Designing a minibinder against holo-[acyl-carrier-protein] synthase

How can a small helical protein cover exposed hydrophobic side chains while satisfying the charges around them? This site on holo-[acyl-carrier-protein] synthase from Eggerthellaceae poses that problem, with aromatic and aliphatic groups lying among mostly acidic neighbours. Every structure here is computer-generated, and every effect on binding is predicted from those structures rather than measured.

Target sequence: MIKGIGVDLASISETKDAIDGDPVFERYAFTQRERSYARSRGKAEEHFAVMLALKEAVTKALAPAAGKDVFDTKDIEVLHTAAGAPFVADTPSFSAFLAAHGIESVHVSATHEGEYACGIAVAEGPADNL

Starting binder: RRSFLEKLLRIIENALQTLIRRLEAANAAAESDDDDDGGSAFSFAREREELKADIEEARQFVASLREKLERSQ

In silico complex, binder last:
Amino acid sequence: MIKGIGVDLASISETKDAIDGDPVFERYAFTQRERSYARSRGKAEEHFAVMLALKEAVTKALAPAAGKDVFDTKDIEVLHTAAGAPFVADTPSFSAFLAAHGIESVHVSATHEGEYACGIAVAEGPADNL
Amino acid sequence: RRSFLEKLLRIIENALQTLIRRLEAANAAAESDDDDDGGSAFSFAREREELKADIEEARQFVASLREKLERSQ
Repeated sequence: MIKGIGVDLASISETKDAIDGDPVFERYAFTQRERSYARSRGKAEEHFAVMLALKEAVTKALAPAAGKDVFDTKDIEVLHTAAGAPFVADTPSFSAFLAAHGIESVHVSATHEGEYACGIAVAEGPADNL
Repeated sequence: RRSFLEKLLRIIENALQTLIRRLEAANAAAESDDDDDGGSAFSFAREREELKADIEEARQFVASLREKLERSQ
């Protein structure tokens, strides 16, 4: 059963400006693995904007089940398969948060065009019993 | 812009709440330790100092973002 859906747009230029302007933002928004991935590839600002949009989309997808409970945006860690497809790291803390709110898995996809990165997330879990 | 600044503000506020929760846990752990735990008490004190510094940094950044949002009105 779908427990929630989230979508987010992140401006690539505003993401670049935030990262260039204050290292505090980058340190609180992204893990070391995410920062290394984005900078090991061309157009780092596009990768950061995609990751930011995905993190925000995941937060929105979880909100119907999680209510007022919050998960640190940094710890919604975006990794990539060998084929380059994004996914959220299956860390103990993230898995525990999902389980606490009746969510089994989170699926993500992203794209970018022009000025914006777009992230989408779908939260899945067991059907509500009667 | 304003919607992007609001996104940054949410991110940093979430980080700040996490840091505060960690400091509270570190304080509780220090209070529940036996009296003969000098090494553990020293380790908790160092962790608490680092968390306090991070909390202050995050609070200053939140204040900066809120100021920028007010000026964007």

The binder meets the target with two helices. Residues below belong to the binder unless assigned to the target.

1. Is binding lost with glycine in place of Arg1 and lysine in place of Ser64? No, a gain is predicted, and this mutant becomes the running best. Position 1, in the opening loop, keeps its backbone hydrogen bond to target Glu14. On the second helix, Lys64 forms a salt bridge with target Asp22, where serine had no steady partner. That pairing may help, but neither mutation is tested alone.

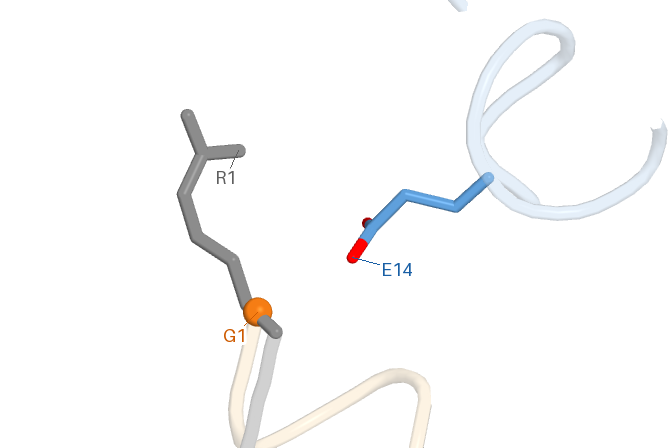
Glycine (new, orange) in place of Arg1 (old, gray), with target Glu14 (blue). Here and below, any dashes link polar atoms that lie close in one sampled model; the text goes by what most predictions agree on, which may be fewer bonds.

2. Does tryptophan in place of Phe61 make this a weaker binder? No, predicted binding is about unchanged, and Phe61 stays. The larger ring on the second helix still rests against target Asp22 and Val24 but leaves target Phe25. The Lys64 salt bridge disappears, while Ala58 gains contact with target Tyr28, perhaps offsetting the losses.

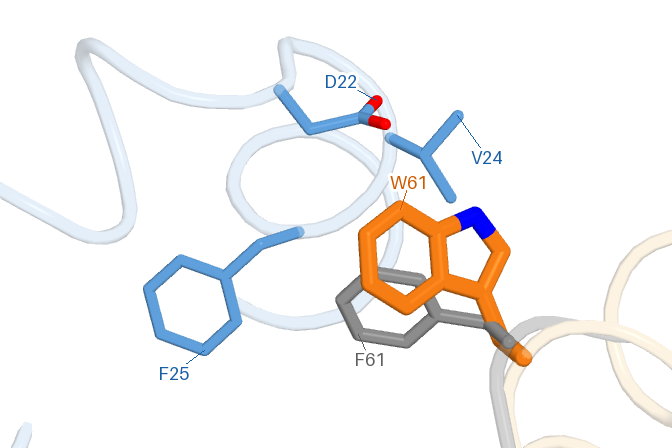
Tryptophan in place of Phe61, with target Asp22, Val24 and Phe25.

3. Is binding better with proline in place of Phe4, glycine in place of Leu8 and lysine in place of Arg10, or not? It is predicted to be far worse, and no reliable complex emerges. Previously, Phe4 lay against target Glu14, Thr15, Ala18 and Leu52, Leu8 touched target Phe25, and Arg10 paired with target Glu56. Proline and glycine remove hydrophobic bulk and may also destabilize the first helix.

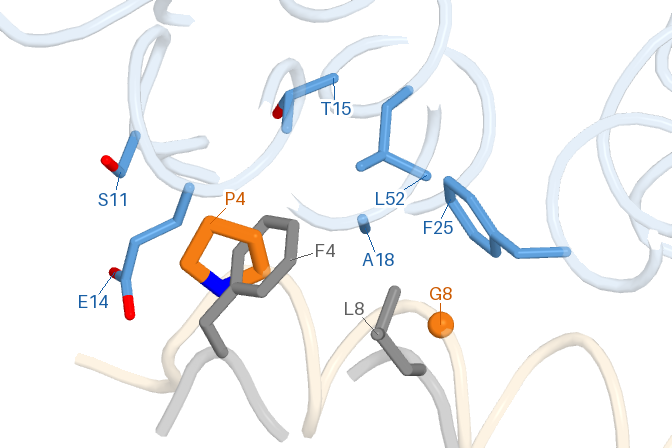
Proline in place of Phe4 and glycine in place of Leu8, overlaid on the earlier pose, with target Glu14, Thr15, Ala18, Phe25 and Leu52.

4. Is binding lost with arginine in place of Lys7? Yes, predicted binding declines. This first-helix position keeps its salt bridge with target Asp8 and its hydrogen bond to the backbone of target Leu9, but stops packing against target Leu52 and Glu56. Preserving charge apparently does not guarantee the same fit.

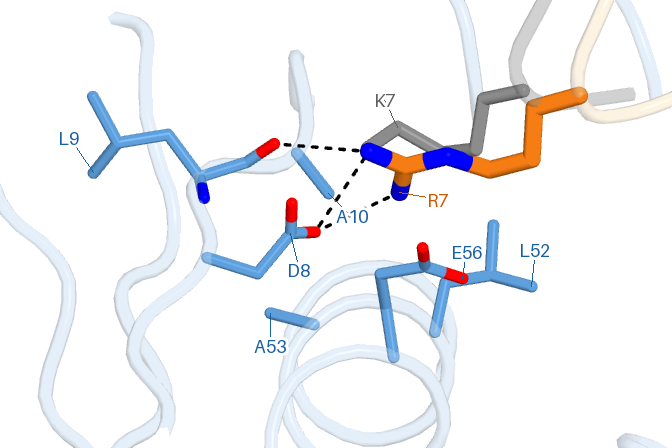
Arginine in place of Lys7, with target Asp8, Leu9, Leu52 and Glu56.

5. Do arginine in place of Lys7, proline in place of Gln17 and alanine in place of Arg71 make a weaker binder? Yes, weaker by prediction. Arg7 retains lysine's contacts this time, and position 71 has no steady partner either way. Pro17 loses glutamine's contact with target Val70 and could distort the first helix, though its effect is not isolated.

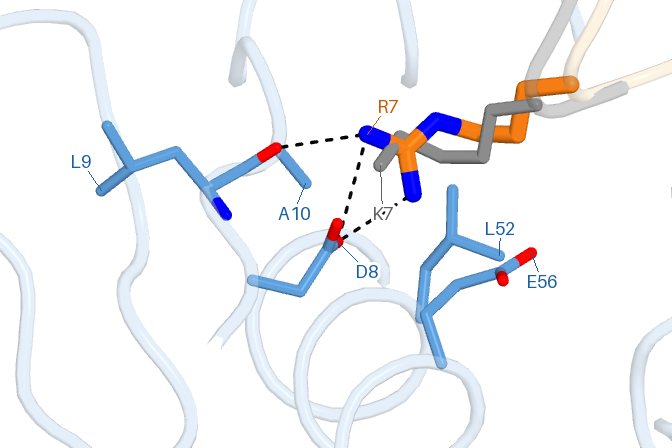
Arginine in place of Lys7 in the triple mutant, with target Asp8, Leu9, Leu52 and Glu56.

6. Is binding better with isoleucine in place of Ala58, or not? Not better; it is computed to be about the same, so alanine stays. Isoleucine packs against target Tyr28, which alanine only grazed, but Ala15 loses its contact with that ring. One contact may simply replace another.

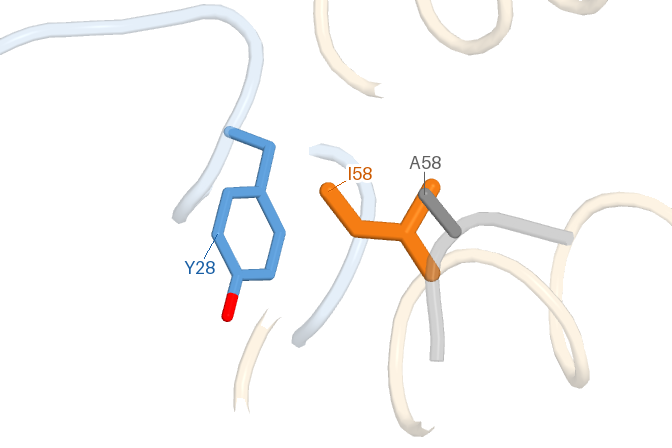
Isoleucine in place of Ala58, with target Tyr28.

7. Is binding lost with phenylalanine in place of Leu19, valine in place of Ala58 and leucine in place of Phe61? Yes, predicted binding falls sharply, and the binder cannot be placed with confidence. Leu19 and Ala58 only brushed target Tyr28, whereas Phe61 covered target Asp22, Val24 and Phe25. Crowding near the tyrosine or losing the ring at position 61 could be responsible.

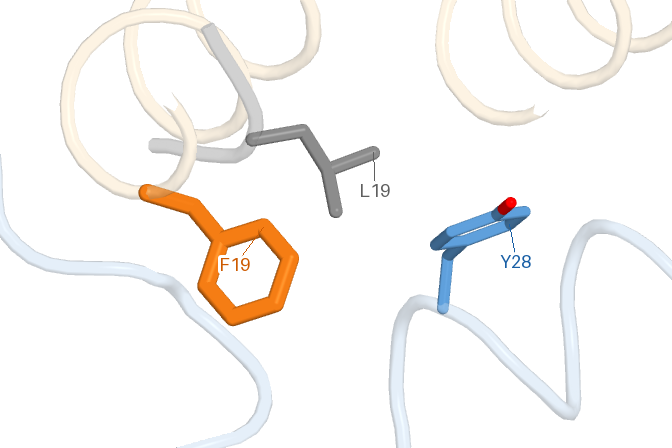
Phenylalanine in place of Leu19, overlaid on the earlier pose, with target Tyr28.

8. Does glutamine in place of Leu8 make a weaker binder? No, a stronger one is predicted, and it becomes the running best. Glutamine still packs against target Phe25, as a polar side chain can through its methylene groups. Ile11 now reaches that ring too, Asn14 hydrogen-bonds to target Thr73, and Lys68 pairs with target Asp22. The benefit may come from a subtle reseating of the helices.

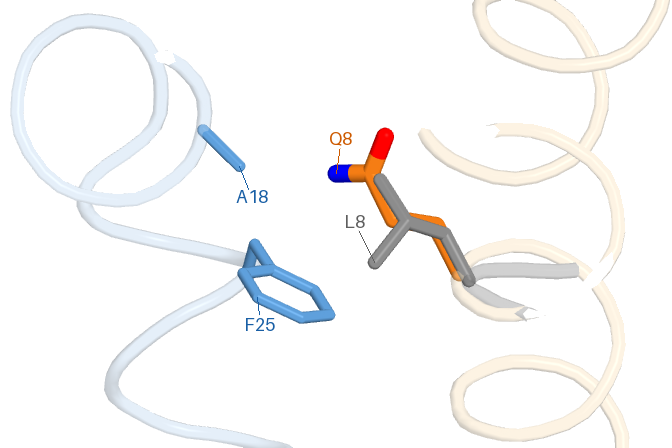
Glutamine in place of Leu8, with target Ala18 and Phe25.

9. Is binding better with leucine in place of Ile12, isoleucine in place of Asp54 and tyrosine in place of Phe61, or not? No, it is predicted to be worse. All three positions keep their contacts, and Ile54 adds packing against target Tyr28. However, Ala15 and Glu57 stop packing against that ring, and Asn14 loses its hydrogen bond. The contacts single out no culprit.

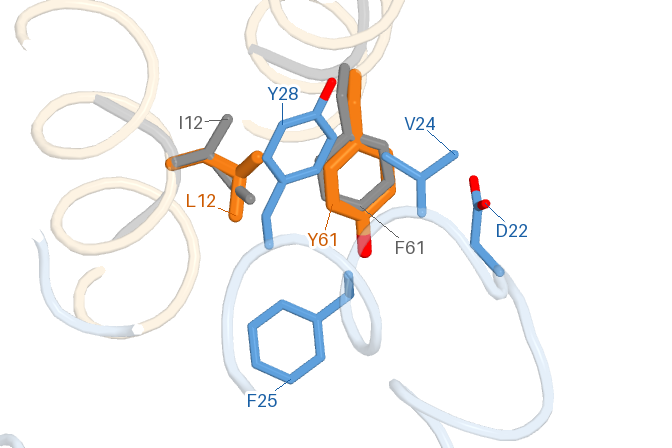
Tyrosine in place of Phe61 and leucine in place of Ile12, with target Asp22, Val24, Phe25 and Tyr28.

10. Is binding lost with leucine in place of Thr18? Yes, computed binding drops steeply, leaving no dependable structure. Threonine, on the first helix, sat against Asp72 in a target loop. A larger, purely hydrophobic side chain probably fits poorly beside that carboxylate.

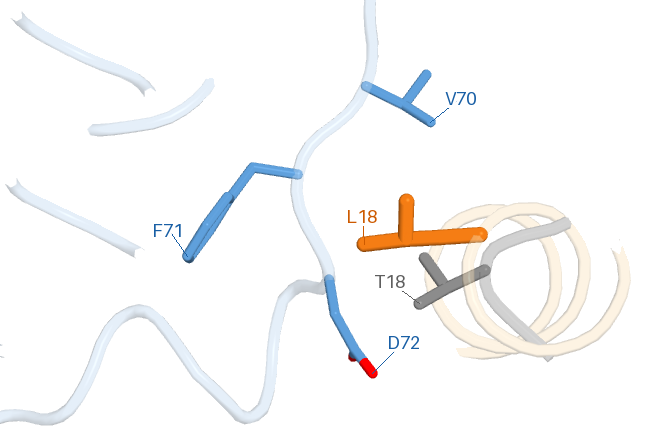
Leucine in place of Thr18, overlaid on the earlier pose, with target Val70, Phe71 and Asp72.

11. Do lysine in place of Arg10, histidine in place of Ile11 and methionine in place of Arg21 make a weaker binder? Yes, a far weaker one is expected. Lys10 keeps the salt bridge with target Glu56, but Met21 loses the one with target Asp69. His11 hydrogen-bonds to target Glu56 and Thr73 while giving up target Phe25, Ala29 and Leu52. The new polar bonds seem unable to repay the combined losses.

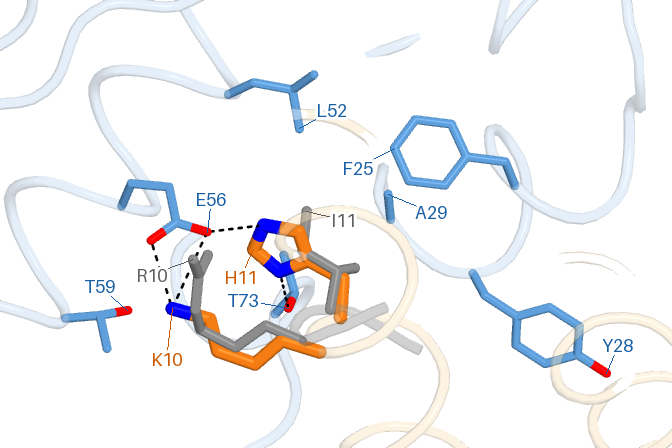
Histidine in place of Ile11 and lysine in place of Arg10, with target Phe25, Ala29, Leu52, Glu56 and Thr73.

12. Is binding better with arginine in place of Phe4 and isoleucine in place of Ala58, or not? No, the prediction is far worse. Arg4 still touches target Glu14 but abandons target Thr15, Ala18 and Leu52. Ile58 again meets target Tyr28 and was about neutral alone earlier, so losing phenylalanine's hydrophobic packing is the likelier cause.

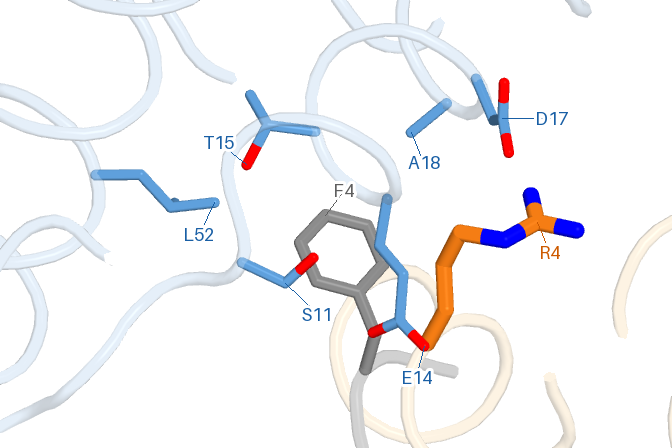
Arginine in place of Phe4, with target Glu14, Thr15, Ala18 and Leu52.

13. Is binding lost with asparagine in place of Arg10? Yes, predicted binding declines greatly, and the binder's placement becomes uncertain. Arginine formed a salt bridge with target Glu56, which the shorter, neutral asparagine cannot reproduce. That charge pair is probably an anchor.

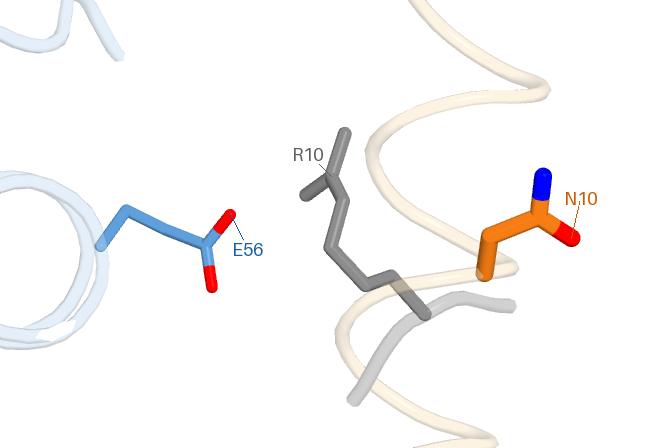
Asparagine in place of Arg10, overlaid on the earlier pose, with target Glu56.

14. Does lysine in place of Glu57 make a weaker binder? Yes, weaker as modelled. From the second helix, glutamate paired with target Arg27, hydrogen-bonded to target Tyr28 and packed against target Val24 and Tyr28. Lysine loses these contacts and brings a positive charge near the arginine, which likely repels it.

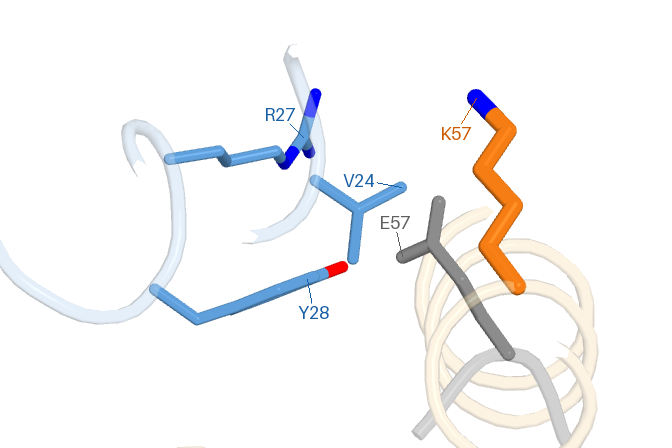
Lysine in place of Glu57, with target Val24, Arg27 and Tyr28.

15. Is binding better with arginine in place of Lys7, lysine in place of Leu19 and leucine in place of Ala58, or not? Better, yes, by prediction, and all three enter the running best. Arg7 keeps lysine's contacts, and position 19 still only skims target Tyr28. Leu58 and Asp54 now pack against that ring as Ile12 and Ala15 leave it. Since Arg7 alone was unfavorable earlier, context seems to matter, and no single mutation earns the credit.

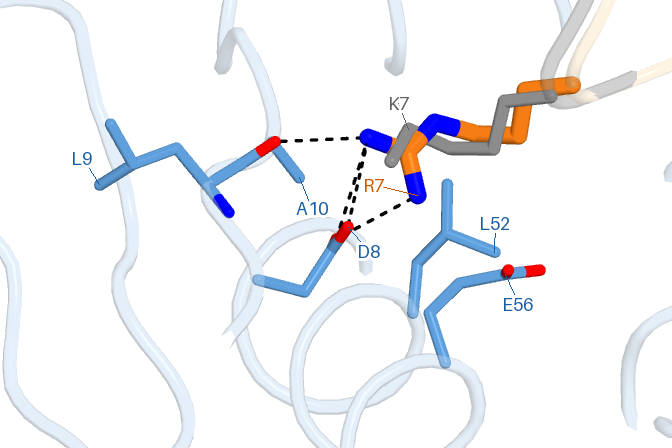
Arginine in place of Lys7, with target Asp8, Leu9, Ala10, Leu52 and Glu56.

16. Is binding lost with methionine in place of Ile12? No, it is predicted to be roughly preserved, and isoleucine stays. Flexible methionine keeps contact with target Phe25 and also reaches target Tyr28. Arg7 gains a salt bridge with target Glu56 while Lys68 loses its own with target Asp22, so the changes may cancel.

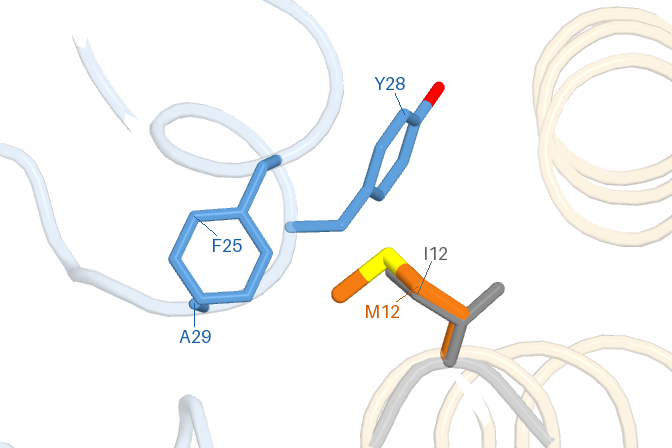
Methionine in place of Ile12, with target Phe25, Tyr28 and Ala29.

17. Do methionine in place of Ile12, serine in place of Asn14 and histidine in place of Ala15 make a weaker binder? Yes, far weaker by prediction. Met12 adds contact with target Val24 and Tyr28, and His15 reaches target Tyr28, Asp72 and Lys74. Yet Ser14 loses target Val70, Arg7 leaves target Leu52 and Glu56, and Ile11 leaves target Thr73. Met12 was tolerated alone, so the bulkier histidine or shorter serine may unseat the first helix.

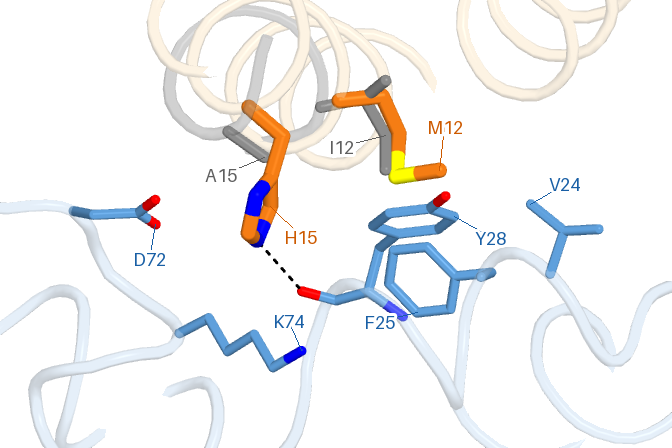
Methionine in place of Ile12 and histidine in place of Ala15, with target Val24, Phe25, Tyr28, Asp72 and Lys74.

The best design overall is mutant 15, carrying Gly1, Arg7, Gln8, Lys19, Leu58 and Lys64. Its interface is modelled with confidence, and it is predicted to bind far better than the starting design.

Final binder: GRSFLERQLRIIENALQTKIRRLEAANAAAESDDDDDGGSAFSFAREREELKADIEELRQFVAKLREKLERSQ

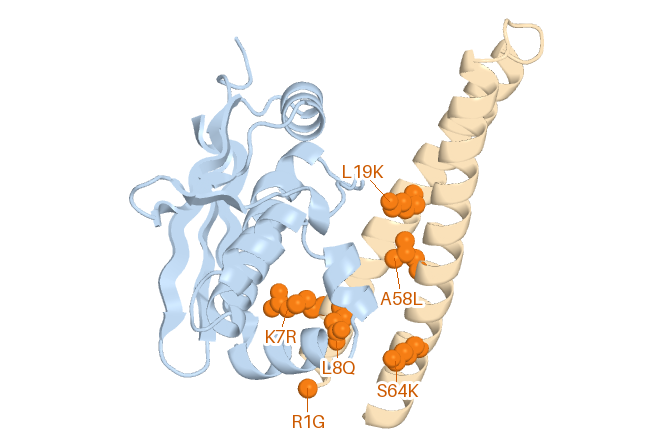
The final complex, with the target pale blue, the binder pale orange and side chains that differ from the start as orange spheres.

On the first helix, the predictions favor hydrophobic Phe4 and Ile11 over the patch around target Ala18, Phe25, Ala29 and Leu52, with glutamine preferred to leucine at position 8. They favor positive side chains at positions 7, 10 and 21, facing target Asp8, Glu56 and Asp69, and a small polar threonine at position 18.

On the second helix, they favor Glu57 against target Arg27 and Tyr28, an aromatic ring at position 61, and lysines near target Asp22. Positions 12 and 58 tolerate some aliphatic variation.

The predictions argue against removing the charge at position 10, reversing it at 57 or placing leucine at 18. Less directly, they discourage polar replacements at 4 and 11 and helix-breaking residues in the first helix. Added contacts alone do not ensure better predicted binding, especially when the existing anchors are disturbed.